Biochemist: Which surface of the target, a tail fiber assembly protein, does this minibinder cover?

The target sequence: MKKDVIFTGFELYEPELTEENILYLSVGGGFLQDKDGNDWYQLQKTLMVEYPDAYFITLDDNNIVRGATKDVTTYFPAGQSILVTYNAPDKIEDESNIGSWQYVEGKFVPHNSLAIEDATLKLEKELTWATNQVSAIQDLEELQGLSEEQKDWLGKVKLYRATLIQINVEDAPNITWPTRPKK

The starting binder: SSEAGREATRELVRILSERYGLPPPEDPLEALLQAVEVMRRREVSAEERRRLGRLMRRVILGDLSDEERDAFLDAAAQRLGVPPERVAELRRRR

Structure prediction before any mutation:
């Protein structure tokens, strides 16, 4: 089993003038080197030959997975690290998995804090919507009474809100969300 | 040429035709020259220029003959203001 390899600290730099670099300069983009001075375009060539069928993972500055590909030529990892691995979690390249893994001491660890934050924001949004619906109808009830249609709507929204209140955001990403009621 | 390079050429030609209405180029060098002209247009965003540049690099690496590569190198050096004698010096070191 090949060990994971990581290249860190890619930043823009001014390249040596060679025939190849003239071609690359002419078609735009910058040049990146990692903290050890390895040029990104030269690394791409090496990586594709030495690591056939490996995943190439972009890691942000907290080592959270931000991308996965088998074709490194699709990446320009400014401010990121590139991890080469045969040991990526299943379906790491799926967009639903972006931000769900952190690379810690050679291993992929589930990273739930982004999912919990997203769930918290969604819950707050939906509770606010439901509470505003209830408050508006209850003001009308107090002032003039409700039609049967308005009573039905109030009941639907209260049930929706009661369902929302039972959600534990710590269960993210494994939450079953109710849908807003329709009039 | 390589399959990855030919694939990059096909994708570049597709973009030039579909987004920019250009006629099909006869070879990969012509596709690159068309792409250079597209990259000069004001309506092309920085993101699109980077996308085109990435495809062009893959074409250069994988779908140009040596003669086509040298022709594009000469054009590239001129655009960048690299003196011809400097380019000739680099060629002698192959």
């Amino acid at each position: 089993m090949k060990k994971d390899v990581i290249f860190t600290g890619f930043e823009l730099y001014e390249p040596e003038l060679t025939e190849e670099n003239i071609l690359y300069l002419s078609v735009g983009g910058g040049f990146l080197q990692d903290k050890d001075g390895n040029d990104w375009y030269q690394l791409q060539k090496t990586l594709m030959v030495e690591y056939p069928d490996a995943y190439f993972i972009t890691l942000d500055d907290n080592n959270i997975v931000r991308g996965a590909t088998k074709d490194v030529t699709t990446y320009f990892p400014a401010g990121q690290s590139i991890l080469v691995t045969y040991n990526a979690p299943d379906k790491i390249e799926d967009e639903s998995n972006i931000g769900s893994w952190q690379y810690v001491e050679g291993k992929f660890v589930p990273h739930n804090s982004l999912a919990i934050e997203d769930a918290t924001l969604k819950l707050e949004k939906e509770l606010t919507w439901a509470t505003n619906q209830v408050s508006a109808i209850q003001d009308l009830e107090e002032l003039q009474g409700l039609s049967e249609e308005q009573k039905d709507w109030l009941g639907k929204v209260k049930l929706y809100r009661a369902t929302l209140i039972q959600i534990n955001v710590e269960d993210a990403p494994n939450i079953t969300w109710p849908t807003r009621p329709k009039k | 040429s390589s399959e990855a390079g030919r694939e990059a050429t096909r994708e570049l030609v597709r973009i030039l035709s579909e987004r920019y209405g250009l006629p099909p180029p006869e070879d990969p060098l012509e596709a690159l020259l068309q792409a250079v002209e597209v990259m000069r247009r004001r309506e092309v965003s920085a993101e699109e220029r980077r996308r085109l540049g990435r495809l062009m690099r893959r074409v250069i690496l994988g779908d140009l003959s040596d003669e086509e590569r040298d022709a594009f190198l000469d054009a590239a050096a001129q655009r960048l203001g690299v003196p011809p004698e400097r380019v000739a010096e680099l060629r002698r070191r192959r």

Structural biologist: Mainly a helical stretch where the target's I22, L23, Y24 and V27 offer a greasy patch beside the acidic E19, with Y41 and T74 also in reach. The binder's third and fourth helices do most of the covering. All the complexes here are computer models, and every binding outcome is a prediction drawn from them.

Biochemist: Would you keep or drop a mutant with R to K at position 69 of the binder?

Structural biologist: Drop it; predicted binding suffers. R69, in helix 4, rests against the target's L23. Lysine keeps the charge with a shorter reach, but the mutant has no reliable modelled placement, so contacts cannot explain the loss.

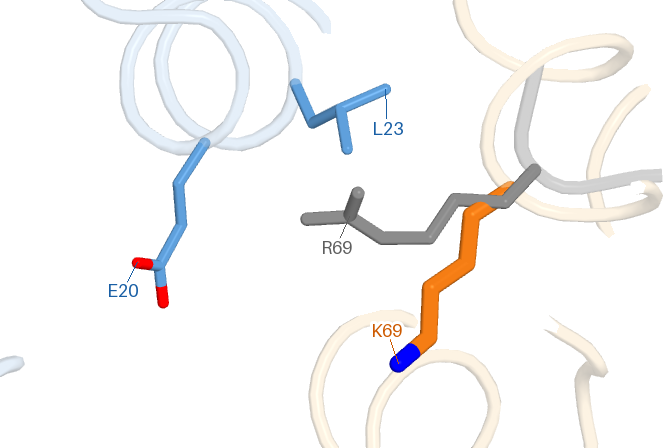
R to K at position 69 near the target's E20 and L23, overlaid on the parent's pose, with the old side chain gray, the new one orange and target residues blue. In every panel, a dashed line is a polar contact in that particular model; only those that persist from model to model count as bonds in the text.

Biochemist: Do I to Y at position 60 and A to L at position 76 make a better binder than the parent sequence?

Structural biologist: No, a poorer one is predicted. I60 in helix 3 lies against the target's L23, while A76 in helix 4 grazes I22 and S26. Larger side chains might crowd that patch, but the mutant's placement is uncertain and neither swap is tested alone.

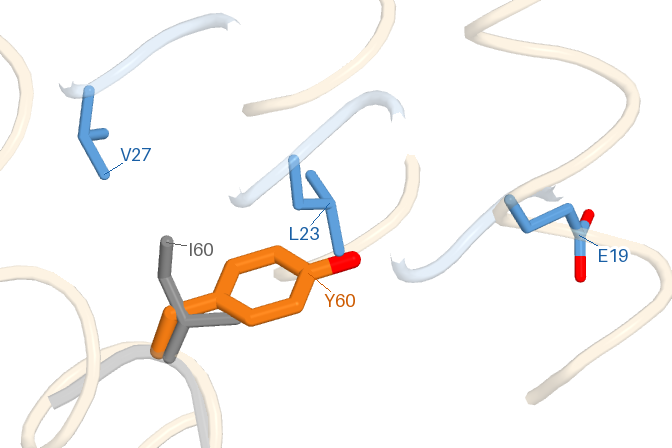
I to Y at position 60, overlaid on the parent's pose, with the target's E19, L23 and V27.

Biochemist: How does L to K at position 90 compare with the parent sequence?

Structural biologist: Its predicted affinity falls short. L90, in helix 5, leans on the target's T18. A charged tip may suit that contact less well than leucine, though no dependable pose emerges to show it.

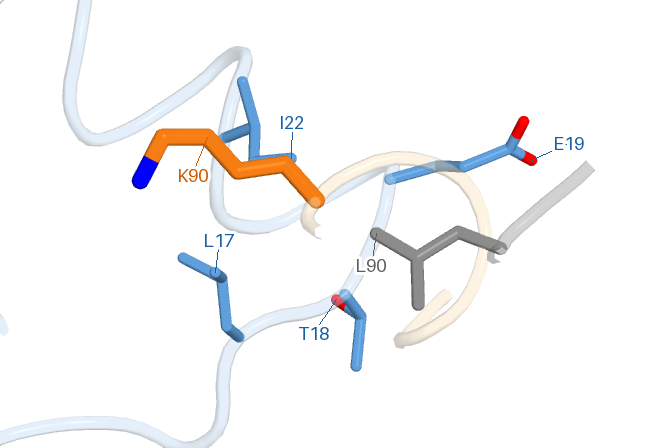
L to K at position 90, overlaid on the parent's pose, with the target's L17, T18, E19 and I22.

Biochemist: Keep or drop M to I at position 56 with L to E at position 80?

Structural biologist: Drop the pair; modelled binding weakens. M56 in helix 3 touches the target's V27, and L80 in helix 4 nestles against I22, L25 and S26. Burying a carboxylate there would probably be costly, but with paired swaps and an uncertain pose, that is only a suspicion.

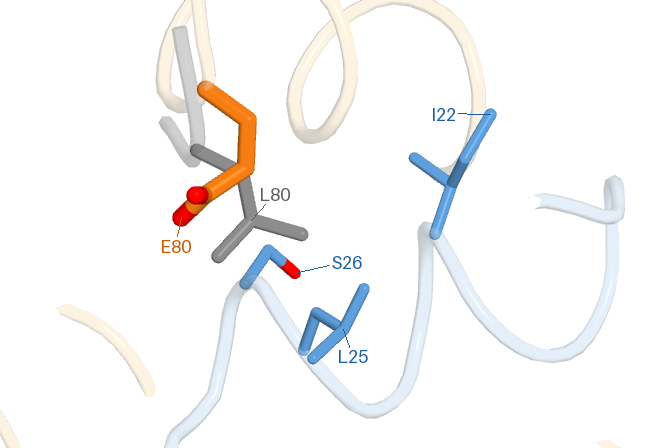
L to E at position 80, with the target's I22, L25 and S26.

Biochemist: Is the mutant with R to Y at position 57 and L to Y at position 61 a better binder?

Structural biologist: No, it is expected to be poorer. Both sit in helix 3, where R57 lies against the target's Y24 and Y41, and L61 brushes E20, Y24 and K45. The added rings may not fit, but the model cannot place this mutant convincingly.

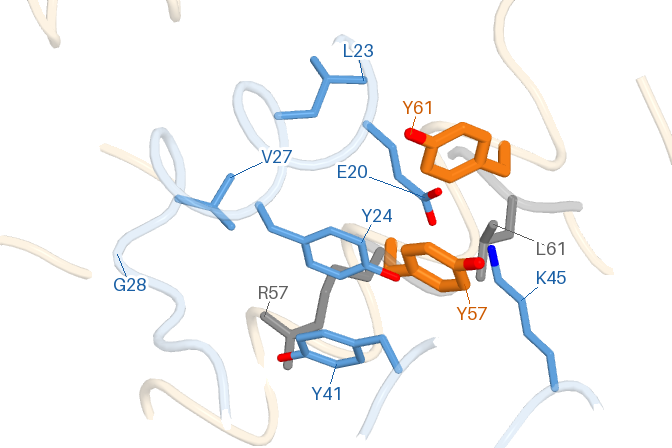
R to Y at position 57 and L to Y at position 61, with target residues including Y24, Y41 and K45.

Biochemist: How does M to R at position 39 compare?

Structural biologist: It outperforms the parent sequence in the predictions, so R39 is carried forward. Methionine here in helix 2 simply packs against the target's V27. Arginine keeps that contact and hydrogen-bonds to V27's backbone, which methionine's side chain cannot do, and this plausibly helps. The binder's I60 also gains contact with Y24 and V27.

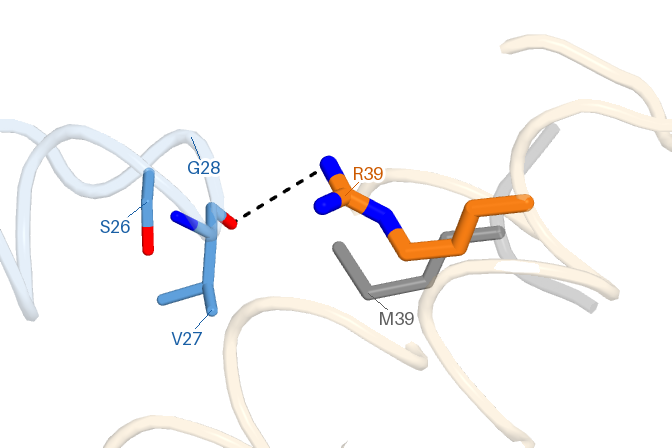
M to R at position 39, with the target's S26, V27 and G28.

Biochemist: Would you keep R to Y at position 54 together with R to K at position 69?

Structural biologist: Keep both; predicted binding improves, making this the parent sequence. R54 in helix 3 has no stable contact by now, and tyrosine only skims the target's T74. K69 retains the L23 contact and forms a salt bridge with E20, despite sitting near the target's positive K45. The bridge may help, but lysine alone hurt the starting binder, so its value may depend on R39 or Y54. Neither swap earns sole credit.

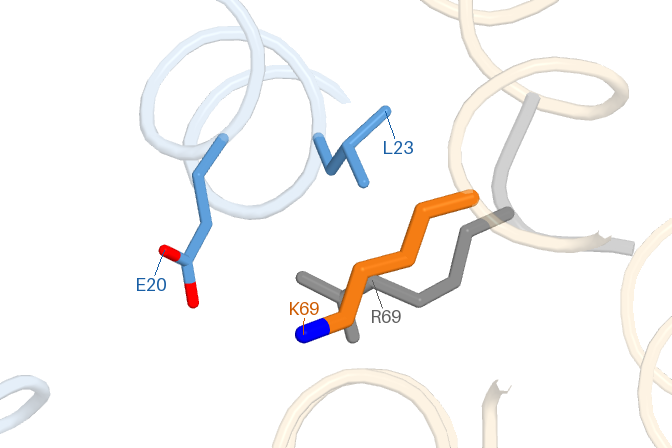
R to K at position 69, with the target's E20 and L23.

Biochemist: Do R to Y at position 50 and L to A at position 61 give a better binder?

Structural biologist: No, a much poorer one is predicted. Position 50, in helix 3, makes no lasting target contact with either residue. In this parent sequence, L61 nestles among the target's Y24, Y41, Q44, K45 and T73, whereas alanine reaches only Y24. That lost packing is the likelier cause.

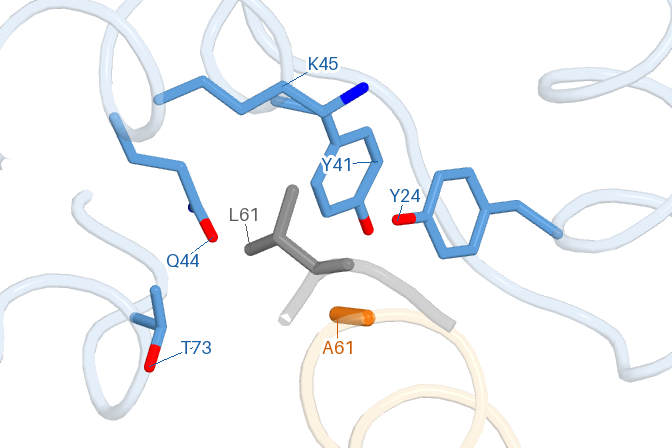
L to A at position 61, with the target's Y24, Y41, Q44, K45 and T73.

Biochemist: How does R to Y at position 50 fare with G to Q at position 53?

Structural biologist: It falls far short in predicted affinity. Y50 again finds no partner. G53, in helix 3, only grazes the target's V27, while glutamine presses on G28, and the binder's R58 loses its hydrogen bond to T73. The added bulk may disturb how the helix sits.

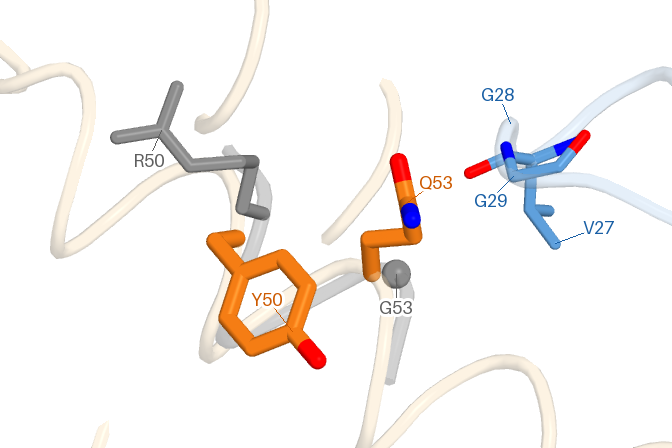
G to Q at position 53 and R to Y at position 50, with the target's V27, G28 and G29.

Biochemist: Keep or drop T to A at position 9 plus L to A at position 61?

Structural biologist: Drop them; computed binding suffers badly. Position 9, in helix 1, has no persistent target contact before or after. A61 gives up leucine's broad packing and scarcely reaches the target's Y24, so suspicion again falls there.

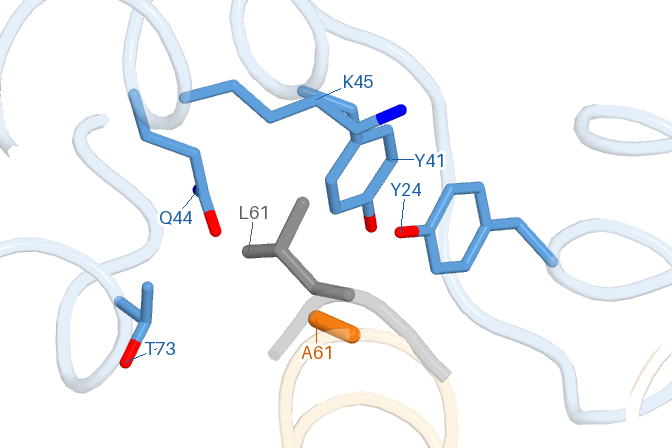
L to A at position 61, beside the target's Y24, Y41, Q44, K45 and T73.

Biochemist: Is L to A at position 61 with R to F at position 86 a better binder than the parent sequence?

Structural biologist: No, it is predicted to be far poorer. In helix 5, F86 settles against the target's L17, which arginine only brushed. That is a reasonable hydrophobic match, but it apparently cannot offset A61 retaining only Y24.

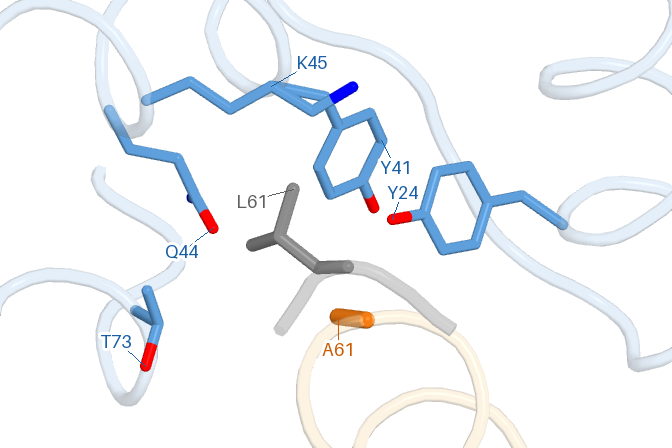
L to A at position 61, shown with the target's Y24, Y41, Q44, K45 and T73.

Biochemist: How does the mutant with L to E at position 29 and G to Q at position 53 compare?

Structural biologist: Its expected affinity is far lower. L29, in helix 2, has no regular contact with the target, and G53 only skims V27. Glutamate might unsettle the binder's own fold, or glutamine crowd the interface, but there is no trustworthy pose to judge from.

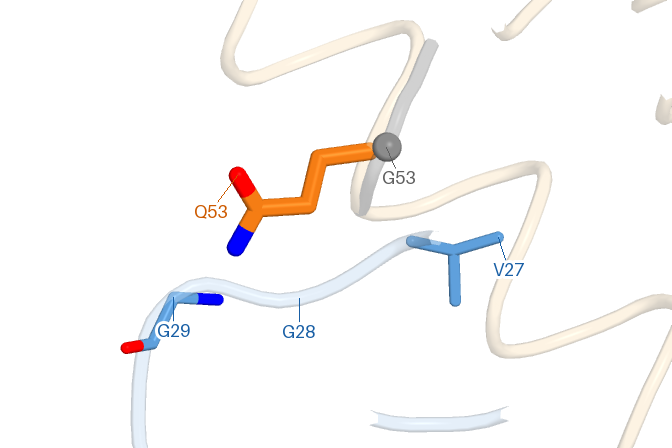
G to Q at position 53, with the target's V27, G28 and G29.

Biochemist: Would you keep G to Q at position 53 alone?

Structural biologist: Drop it; predicted binding falls sharply, so this swap is damaging by itself. Glutamine again meets the target's G28, while the binder's A4 loses D71 and R58 loses its bond to T73. I infer that glycine, having no side chain, lets helix 3 approach closely.

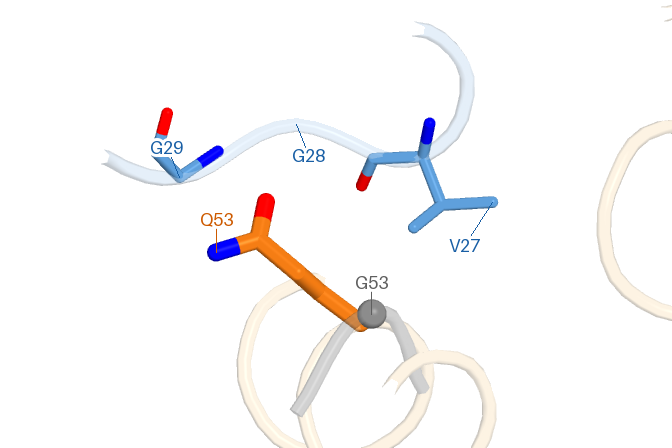
G to Q at position 53, beside the target's V27, G28 and G29.

Biochemist: Do K to Q at position 69 and R to K at position 91 make a better binder?

Structural biologist: No, the prediction is much poorer. Neutral glutamine cannot keep K69's salt bridge to the target's E20, while R91, in helix 5, has only a glancing contact with E19. The lost bridge is plausible as a cause, but the swaps come together and the pose is unresolved.

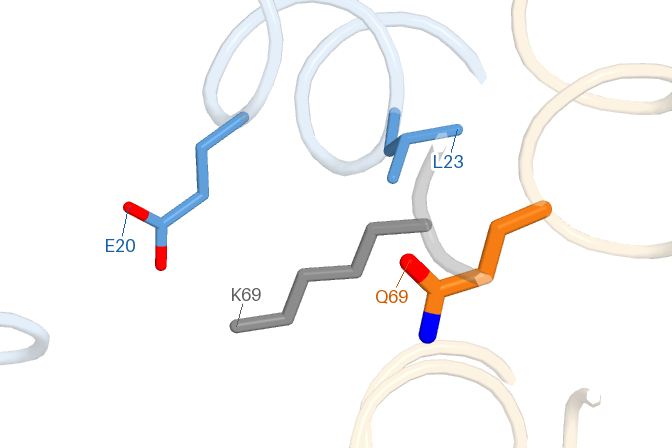
K to Q at position 69, with the target's E20 and L23.

Biochemist: How does L to A at position 61 compare on its own?

Structural biologist: It falls far short of the parent sequence in modelled affinity. Alanine keeps the target's Y24 but loses Y41, Q44, K45 and T73, and the binder's R58 loses a salt bridge to D71. Leucine seems to fill space that a methyl group cannot, which could account for the earlier losses with A61 too.

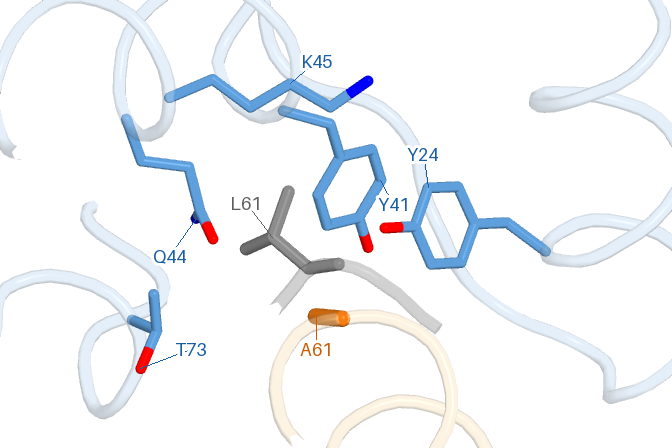
L to A at position 61, near the target's Y24, Y41, Q44, K45 and T73.

Biochemist: Keep or drop R to Y at position 50 with M to I at position 56?

Structural biologist: Keep them; predicted binding improves greatly, and this becomes the parent sequence. The binder shifts on the target. Where R50 had no stable partner, Y50 lies against T74, Y75 and F76, a partly aromatic patch suited to a ring. Position 56 trades methionine's contact with V27 for isoleucine's with Y24. Both swaps appeared in weaker mutants with other partners, and neither is tested alone, so the credit goes to the pair.

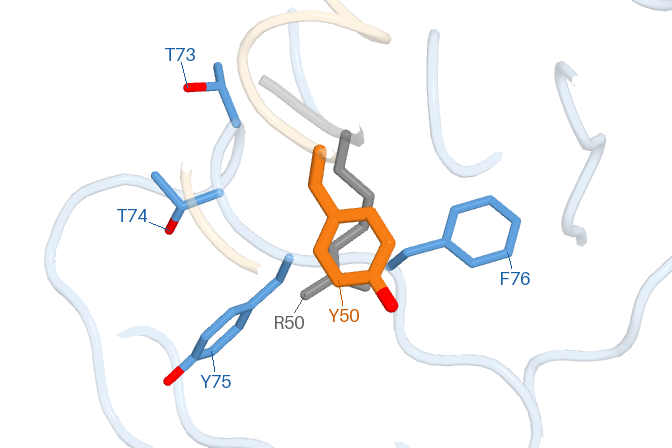
R to Y at position 50, with the old binder overlaid on the new pose, beside the target's T73, T74, Y75 and F76.

Biochemist: Is E to M at position 47 a better binder?

Structural biologist: No, they are predicted to be on par, so E47 stays. Both side chains, in helix 3, rest on the target's T74, suggesting that the charge matters little. The binder's G53 loses a backbone hydrogen bond to Y24, at no evident cost.

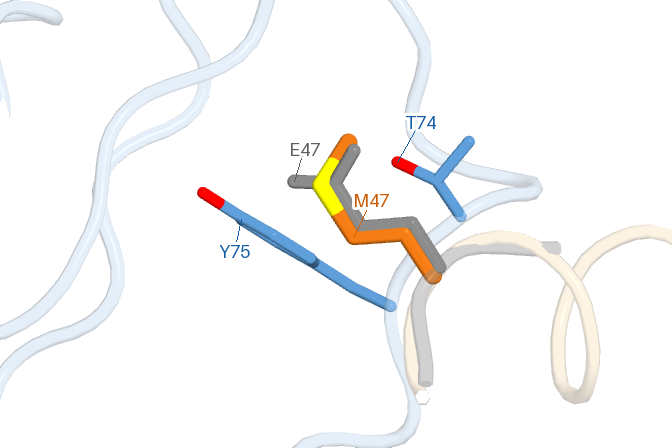
E to M at position 47, with the target's T74 and Y75.

Biochemist: Which design comes out best overall?

Structural biologist: The one carrying R39, Y50, Y54, I56 and K69. It is predicted to bind far better than the starting binder, with a confidently modelled interface.

Its sequence: SSEAGREATRELVRILSERYGLPPPEDPLEALLQAVEVRRRREVSAEERYRLGYLIRRVILGDLSDEEKDAFLDAAAQRLGVPPERVAELRRRR

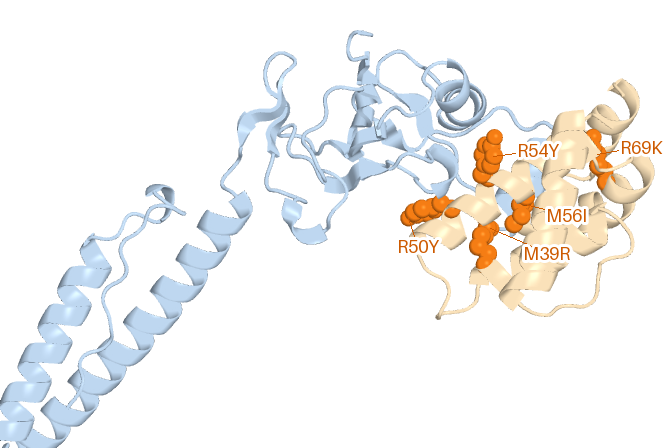
The whole final complex, with the target pale blue, the binder pale orange and side chains that differ from the start as orange spheres.

Biochemist: What does this target want from a binder?

Structural biologist: The predictions favor hydrophobic cover over the target's I22, L23 and Y24, supplied by the binder's I56, I60, F72, L73 and L80. Along helix 3, they favor an aromatic ring at position 50, paired with I56, against T74, Y75 and F76, while Y54, R57, R58 and L61 gather around the target's Y41. Polar contacts border this patch: the binder's R39 bonds to the backbone of V27, and K69 and R94 pair with the acidic E20 and E19.

The clearest things to avoid are glutamine in place of glycine at position 53 and alanine in place of leucine at position 61. With less certainty, the predictions disfavor charge at positions 80 and 90, tyrosine at 57, 60 or 61, and a neutral residue at 69. They also favor judging swaps in combination, since Y50, I56 and K69 each appear in both weaker and stronger modelled binders.